The target was the sulfur carrier subunit of molybdopterin synthase from Planctomycetota, a small protein involved in making the molybdenum cofactor.

Target sequence: MKVTVKYSAQARAATGLGSEEIELDEPITVHDLVIRLARQHGSAFRRLALDAGGCPHPSLLVAIGDDQVRPGDHRRLASGEVVTIIPPISGG

Its site centred on strands that offered a largely nonpolar patch, including Ala63, Thr84 and Ile86, extended by Pro87 and Ile89 in a loop. The target also presented Lys6 and Ser8 on a strand, Ala9 just beyond it, Gln10, Arg12 and Ala13 on a helix, and Asp66 and Gln68 in another loop.

The starting design was a 73-residue minibinder: PNLIEMLVNYIRQLIAAIDDPKYREIAEKAFEKLMKEVERLLKSGSPADRRKAANLLLDFEYAVAKIIEKVNQ

Predicted starting complex, target first:
């Protein structure tokens, strides 16, 4: 199955990509997707996306389609969904 | 908030973070013009137009981030 990831602001700068397609062997959660993306990209993206424990940063903003999703959300991704990664703004 | 609201709020914060007042004003005016097109797209109610509006906002957001990298020293 395939999903599209779109990177906002500093996440776009850190990955060098506005978007990318991710091939998945099975439906995974947003939580698992964020960890996978952090492994695929360098330390600049990892610092935006993960906390010190290697879990998705609690301030990370994620949307599936038009809906905001939490990193701990149990929703599994479906084929053709678009996931938008919005990094936290310092001071906000 | 939905994705559009998330992106609009984020852009407003980025523009406010531009240190140079001339670049900040330019970005504000450009954003006002962009929001007219975004609002037009959202009026249609179609999912394709919502995706187009989101993509316009994402591209603008990146442009503002690049201004900040250039200007804030």
């Amino acid at each position: 199955m395939k999903v599209t990831v779109k990177y906002s602001a500093q996440a776009r700068a850190a990955t060098g990509l506005g978007s990318e397609e991710i091939e998945l062997d099975e439906p995974i959660t947003v939580h698992d997707l964020v960890i996978r993306l952090a492994r695929q990209h360098g330390s600049a993206f990892r610092r935006l996306a993960l906390d010190a424990g290697g879990c998705p940063h609690p301030s990370l903003l994620v949307a599936i389609g038009d809906d905001q999703v939490r990193p701990g959300d149990h929703r599994r991704l479906a084929s053709g969904e678009v996931v938008t990664i919005i990094p936290p703004i310092s001071g906000g | 908030p939905n994705l559009i609201e998330m992106l609009v709020n984020y852009i407003r914060q980025l523009i406010a973070a531009i240190d140079d007042p001339k670049y900040r004003e330019i970005a504000e005016k450009a954003f006002e013009k962009l929001m007219k097109e975004v609002e037009r797209l959202l009026k249609s109610g179609s999912p394709a137009d919502r995706r187009k509006a989101a993509n316009l906002l994402l591209d603008f957001e990146y442009a503002v981030a690049k201004i900040i990298e250039k200007v804030n020293q």

Binder helix 1 covered the nonpolar patch, while helix 3 ran past target Lys6, Ser8, Ala9 and Arg12. All structures and outcomes here were computed, not measured in an assay. Each design was made by mutating the running best, initially the starting binder, and was compared with it.

Design 1 combined Leu3→Met, Leu7→Ala and Asn55→Arg, and its predicted affinity was far lower. In binder helix 1, Leu3 had rested against target Ala63, Asp66 and Thr84, and Leu7 against target Ile86; in helix 3, Asn55 had hydrogen-bonded to target Lys6. The mutant could not be placed reliably on the target. Lost packing and a positive charge facing a lysine were both plausible causes.

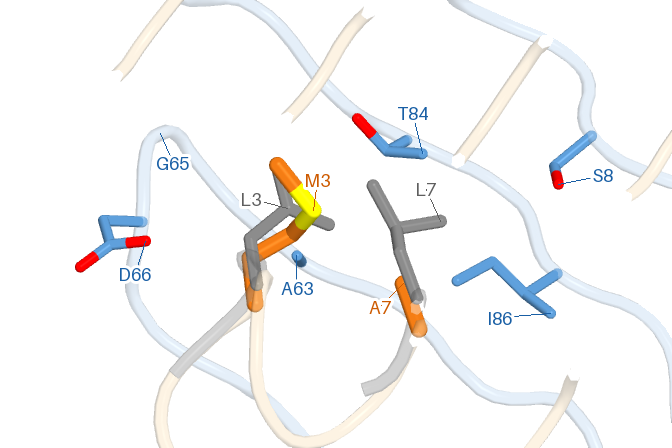
Leu3→Met and Leu7→Ala near target Ala63, Asp66, Thr84 and Ile86, with old side chains in gray, new ones in orange and target residues in blue. Each close-up shows one of several predicted models, with close polar atoms joined by dashes; a bond that most other predictions lack is treated as absent in the text.

Design 2 carried Leu3→His alone. Predicted affinity fell sharply, and no dependable binding arrangement emerged. Besides packing, binder Leu3 had made backbone hydrogen bonds with target Asp66. A flat, polar histidine ring probably fitted poorly where leucine had met target Ala63 and Thr84.

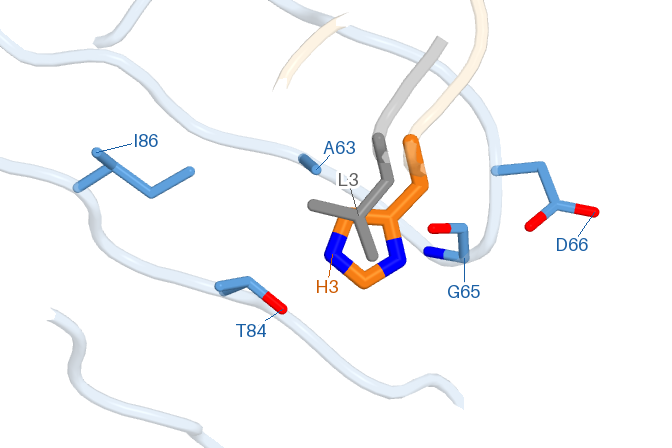
Leu3→His beside target Ala63, Asp66 and Thr84.

Design 3 introduced Arg51→Glu in helix 3, which raised predicted affinity. The arginine had made no lasting contact, whereas the glutamate just grazed target Lys6. Charges act over a distance, so exchanging positive for negative near that lysine probably helped even without close pairing. This design became the running best.

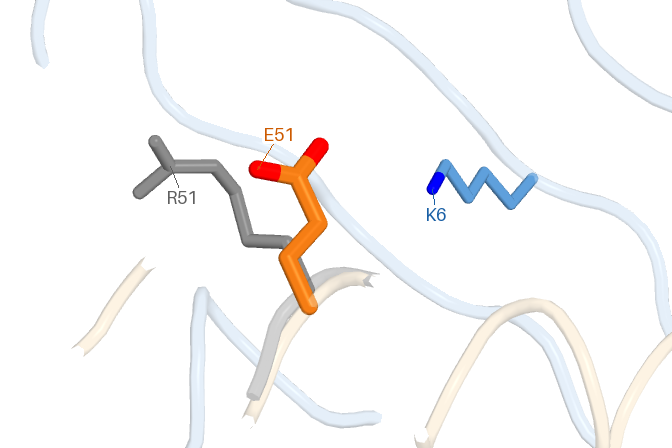
Arg51→Glu beside target Lys6.

Design 4 brought together Asn2→Tyr, Tyr10→Phe and Asp59→Gln. Its predicted affinity was much lower. Binder Asn2, in the opening loop, had touched target Asp66, and Asp59 in helix 3 had formed a salt bridge with target Arg12. Tyr10 in helix 1 had nestled among target Ala9, Ile86, Pro87 and Ile89, hydrogen-bonding to target Gln10 and the Pro87 backbone. Phenylalanine lacks the hydroxyl and glutamine the charge for those polar links, but with three mutations and no trustworthy complex, the cause remained open.

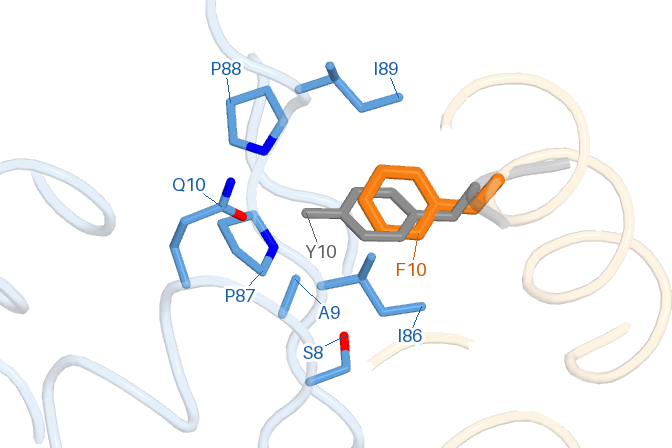
Tyr10→Phe among target Ala9, Gln10, Ile86, Pro87 and Ile89.

In design 5, Tyr62→His in helix 3 lowered predicted affinity. Both rings lay against target Arg12, so the contacts alone did not explain the difference. The larger tyrosine may have covered the arginine's long side chain better.

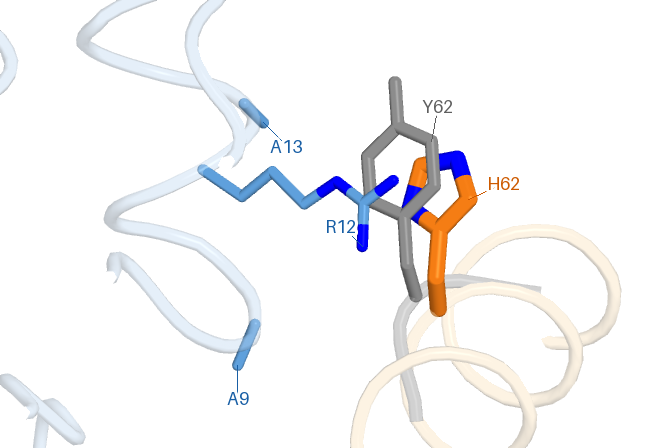
Tyr62→His near target Ala9, Arg12 and Ala13.

Design 6 contained Glu51→Arg, Ala65→Asp and Gln73→Asn, and predicted affinity dropped. Binder residue 51 lost its light contact with target Lys6. Asp65 in helix 3 kept alanine's contact with target Ala9 and added a hydrogen bond to target Gln10, while the binder's last residue made no stable contact in either form. Undoing the earlier charge reversal probably contributed, leaving the worth of Asp65 unknown.

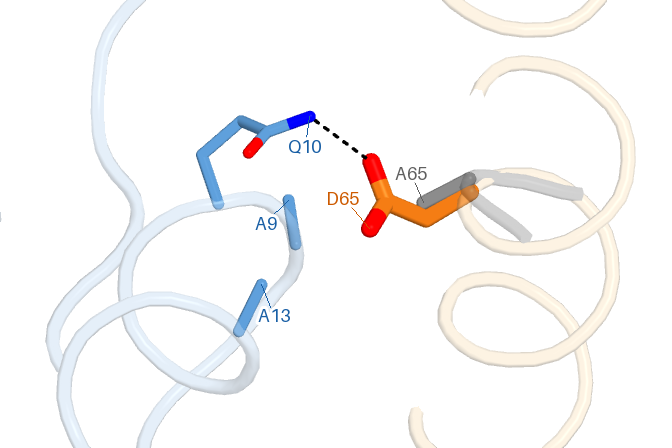
Ala65→Asp near target Ala9, Gln10 and Ala13.

With Met6→Tyr, Glu51→Tyr and Leu58→Met, design 7 had far lower predicted affinity. Met6 in binder helix 1 had fitted among target Leu61, Ala63, Gln68 and Ile86, and Leu58 in helix 3 had lain against target Lys6 and Ser8. The new contacts were too uncertain to read. A rigid ring may have crowded the flexible methionine's space, but the lost charge near target Lys6 or the reshaped binder residue 58 could also have mattered.

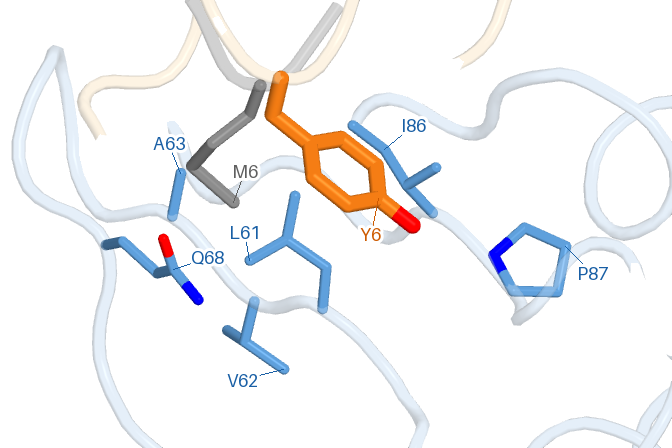
Met6→Tyr among target Leu61, Ala63, Gln68 and Ile86.

Design 8 made the single mutation Leu58→Asp. Predicted affinity fell steeply, and the binder had no well-defined position. Proximity to target Lys6 was thus not enough to make an acid useful. The leucine probably shielded the surface around target Lys6 and Ser8, where a short, charged side chain would pack poorly and be costly to remove from water.

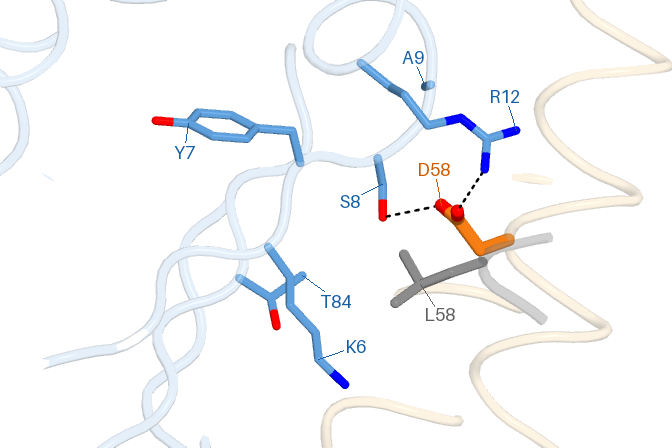
Leu58→Asp near target Lys6, Ser8 and Thr84.

In design 9, Leu14→Ser in helix 1 left predicted affinity about the same. The leucine had leaned on target Ile89, which the smaller serine scarcely reached. That contact seemed dispensable in this background, although the mutation was not kept.

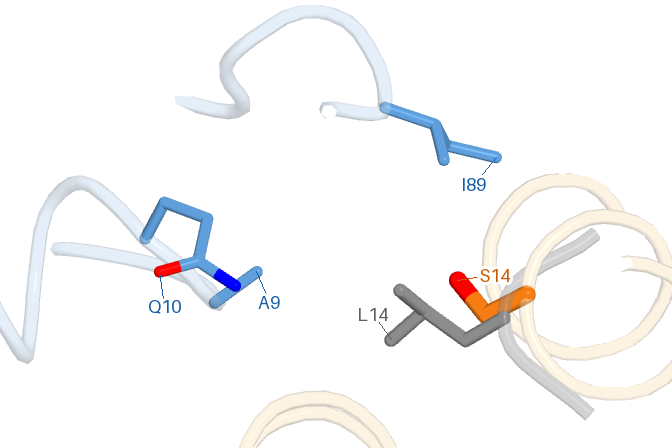
Leu14→Ser near target Ala9, Gln10 and Ile89.

Design 10 altered helix 3 with Leu58→Val, Asp59→Ser and Ala65→Val. The result was much lower predicted affinity and no reliable complex. Binder Leu58 had contacted target Lys6 and Ser8, Asp59 had paired with target Arg12, and Ala65 had met target Ala9. Serine cannot make a salt bridge, and valine suits helices less well than leucine or alanine, so several losses may have added up.

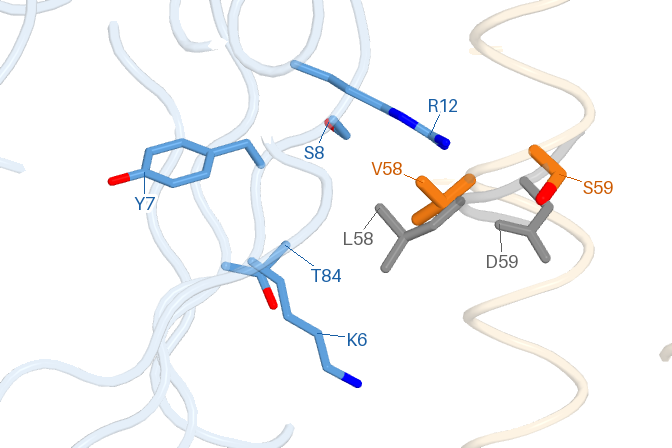
Leu58→Val and Asp59→Ser near target Lys6, Ser8 and Arg12.

Design 11 combined Leu58→Gln, Asp59→Gly and Glu61→Gln, all in helix 3, and had lower predicted affinity. Binder Gln58 traded leucine's packing for a hydrogen bond to target Ser8, and Gly59 gave up the salt bridge to target Arg12. Binder Glu61 had hydrogen-bonded to target Ser8 and rested on target Ala9, whereas Gln61 only brushed them. Any of these losses could have contributed.

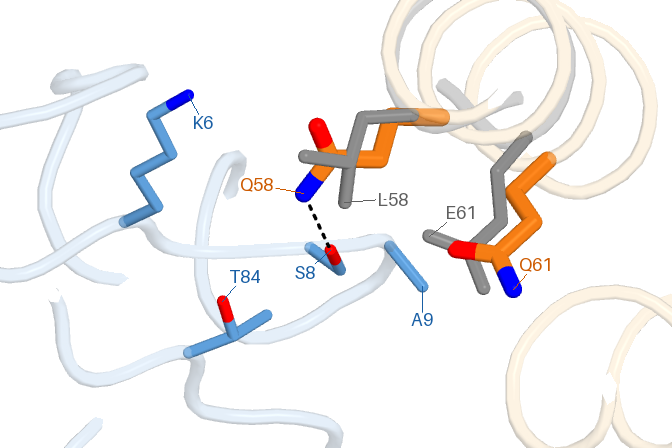
Leu58→Gln and Glu61→Gln near target Lys6, Ser8 and Ala9.

Design 12 carried Glu61→Gln by itself, and predicted affinity was higher. Here the glutamine retained the hydrogen bond to target Ser8, though not the packing against target Ala9. A neutral amide may have been easier to bury than a carboxylate at the same reach. The result suggested that design 11 had suffered from its accompanying mutations. Gln61 joined Glu51 in the running best.

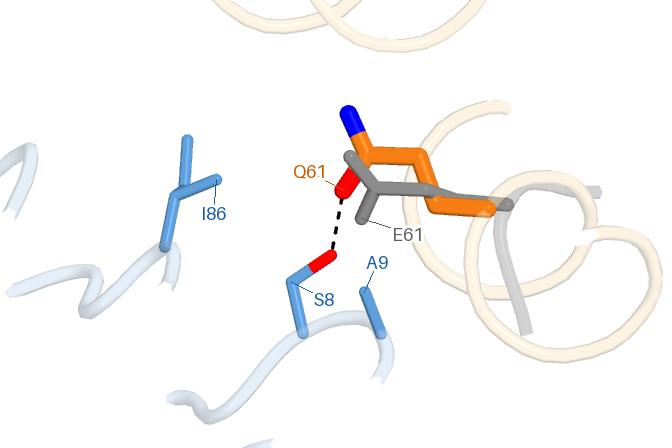
Glu61→Gln near target Ser8, Ala9 and Ile86.

Design 13 introduced Glu69→Asp late in helix 3, with essentially unchanged predicted affinity. The glutamate had held no persistent contact. The aspartate gained a hydrogen bond to target Gln10, but binder Leu7 lost its packing against target Ile86. These effects may have cancelled, and the running best stayed as it was.

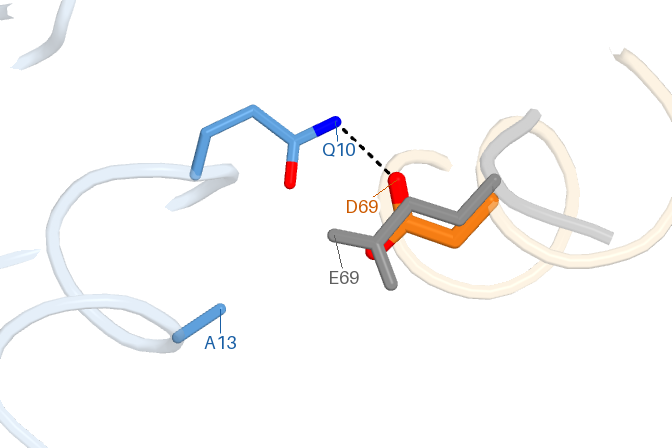
Glu69→Asp near target Gln10 and Ala13.

Pro1→Asn, Leu14→Val and Tyr62→Val made up design 14, whose predicted affinity was far lower. At the binder's tip, Asn1 kept proline's contact with target Gln68 and added hydrogen bonding to it, while Val14 sat more closely against target Ile89 than leucine had. However, binder Val62 touched target Arg12 without reaching target Ala13, and binder Ala65 lost its packing on target Ala9. Poorer packing along helix 3 may have outweighed the gains, though no mutation was isolated.

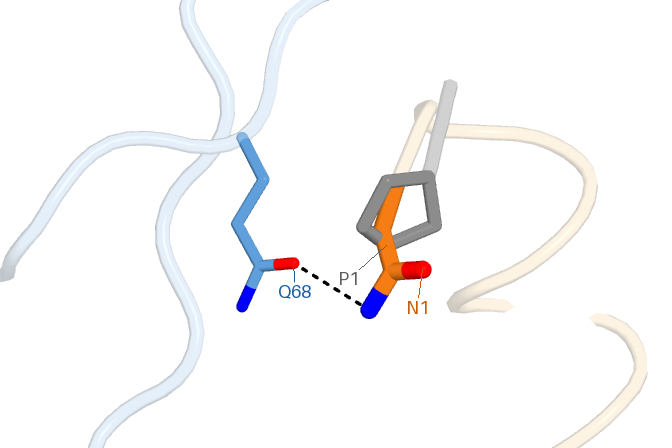
Pro1→Asn beside target Gln68.

Lys33→Glu, Asn55→Asp and Gln61→Asp came together in design 15. Predicted affinity was far higher. Binder Asp55 turned a hydrogen bond with target Lys6 into a salt bridge. Binder Asp61 kept the hydrogen bond to target Ser8, packed against target Ser8 and Ala9, and gained a hydrogen bond to the latter's backbone. The shorter acid may have placed its charge where it was better satisfied than glutamate's had been. Residue 33 in binder helix 2 made no sustained contact before or after, and binder Met6 lost its packing on target Leu61. The credit could not be divided, and all three mutations entered the running best.

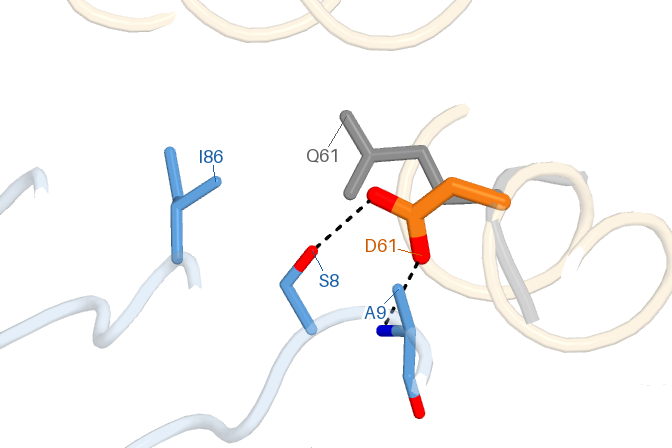
Gln61→Asp near target Ser8, Ala9 and Ile86.

Design 16 applied Leu14→Ser to this running best, and predicted affinity declined. Close contact with target Ile89 again became marginal, but this time binder Asp61 also lost its packing against target Ser8. The leucine may have helped support the new arrangement, which would explain why a previously neutral mutation now carried a cost.

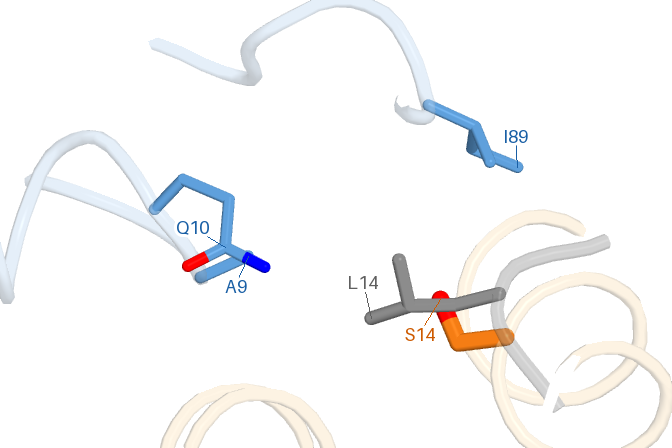
Leu14→Ser beside target Ala9, Gln10 and Ile89.

In design 17, Leu3→Gln gave lower predicted affinity. The glutamine preserved the packing and backbone hydrogen bonds with target Asp66, but replaced packing on target Thr84 with a hydrogen bond. As with histidine earlier, a polar side chain seemed a poor substitute for leucine's nonpolar surface.

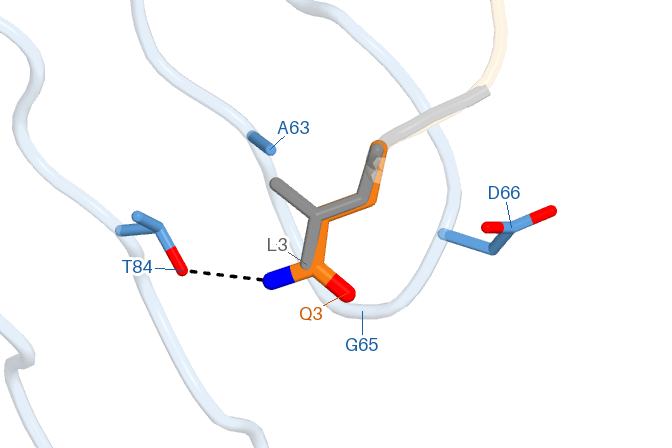
Leu3→Gln near target Ala63, Asp66 and Thr84.

Design 18 carried Tyr62→Arg, which lowered predicted affinity greatly. The tyrosine had covered target Arg12 and Ala13. The new arginine still touched target Arg12 but brought a like charge close to it. Binder Asp59 lost its salt bridge to that residue, and binder Ala65 its packing on target Gln10, suggesting that repulsion had disturbed the neighbouring contacts.

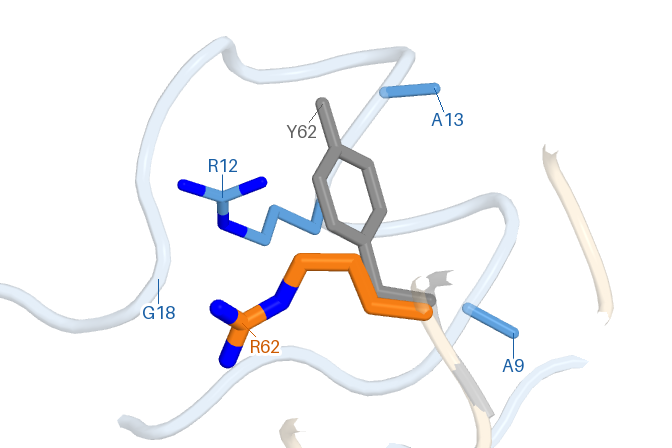
Tyr62→Arg near target Ala9, Arg12 and Ala13.

The best design overall was design 15, with a confidently modelled interface and far higher predicted affinity than the start. Its net mutations were Lys33→Glu, Arg51→Glu, Asn55→Asp and Glu61→Asp, the last by way of glutamine.

Final sequence: PNLIEMLVNYIRQLIAAIDDPKYREIAEKAFEELMKEVERLLKSGSPADREKAADLLLDFDYAVAKIIEKVNQ

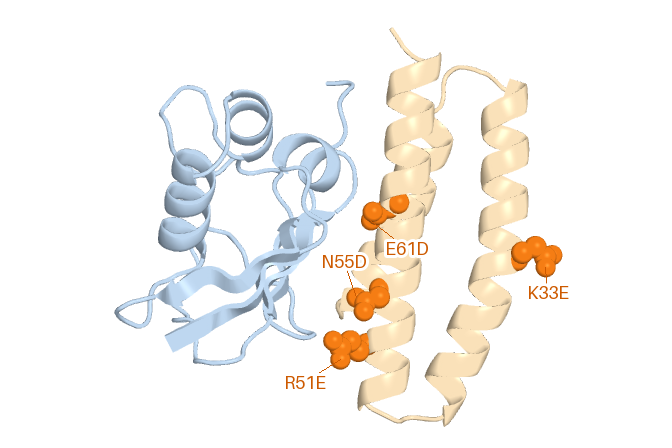
The whole final complex, with the target in pale blue, the binder in pale orange and side chains that differ from the start as orange spheres.

On binder helix 1, the predictions favored a nonpolar face: Leu3 against target Thr84, with its backbone bonded to target Asp66, and, in the final setting, Leu14 against target Ile89. Binder Met6, Leu7 and Tyr10 gathered around target Ile86, although each was mutated only alongside other positions. On helix 3, the predictions favored leucine at 58, tyrosine at 62 over target Arg12 and Ala13, and a hydrogen-bonding partner for target Ser8 at 61, which was aspartate in the best design.

Complementary charges surrounded this packing in the favored model: binder Glu51 and Asp55 formed salt bridges with target Lys6, binder Asp59 with target Arg12, and the unmutated binder Arg50 with target Asp66. The predictions argued against positive charges near target Lys6 or Arg12, polar replacements for the binder leucines at 3 and 58, and smaller side chains at binder position 62. An added hydrogen bond did not raise predicted affinity when it merely replaced good packing.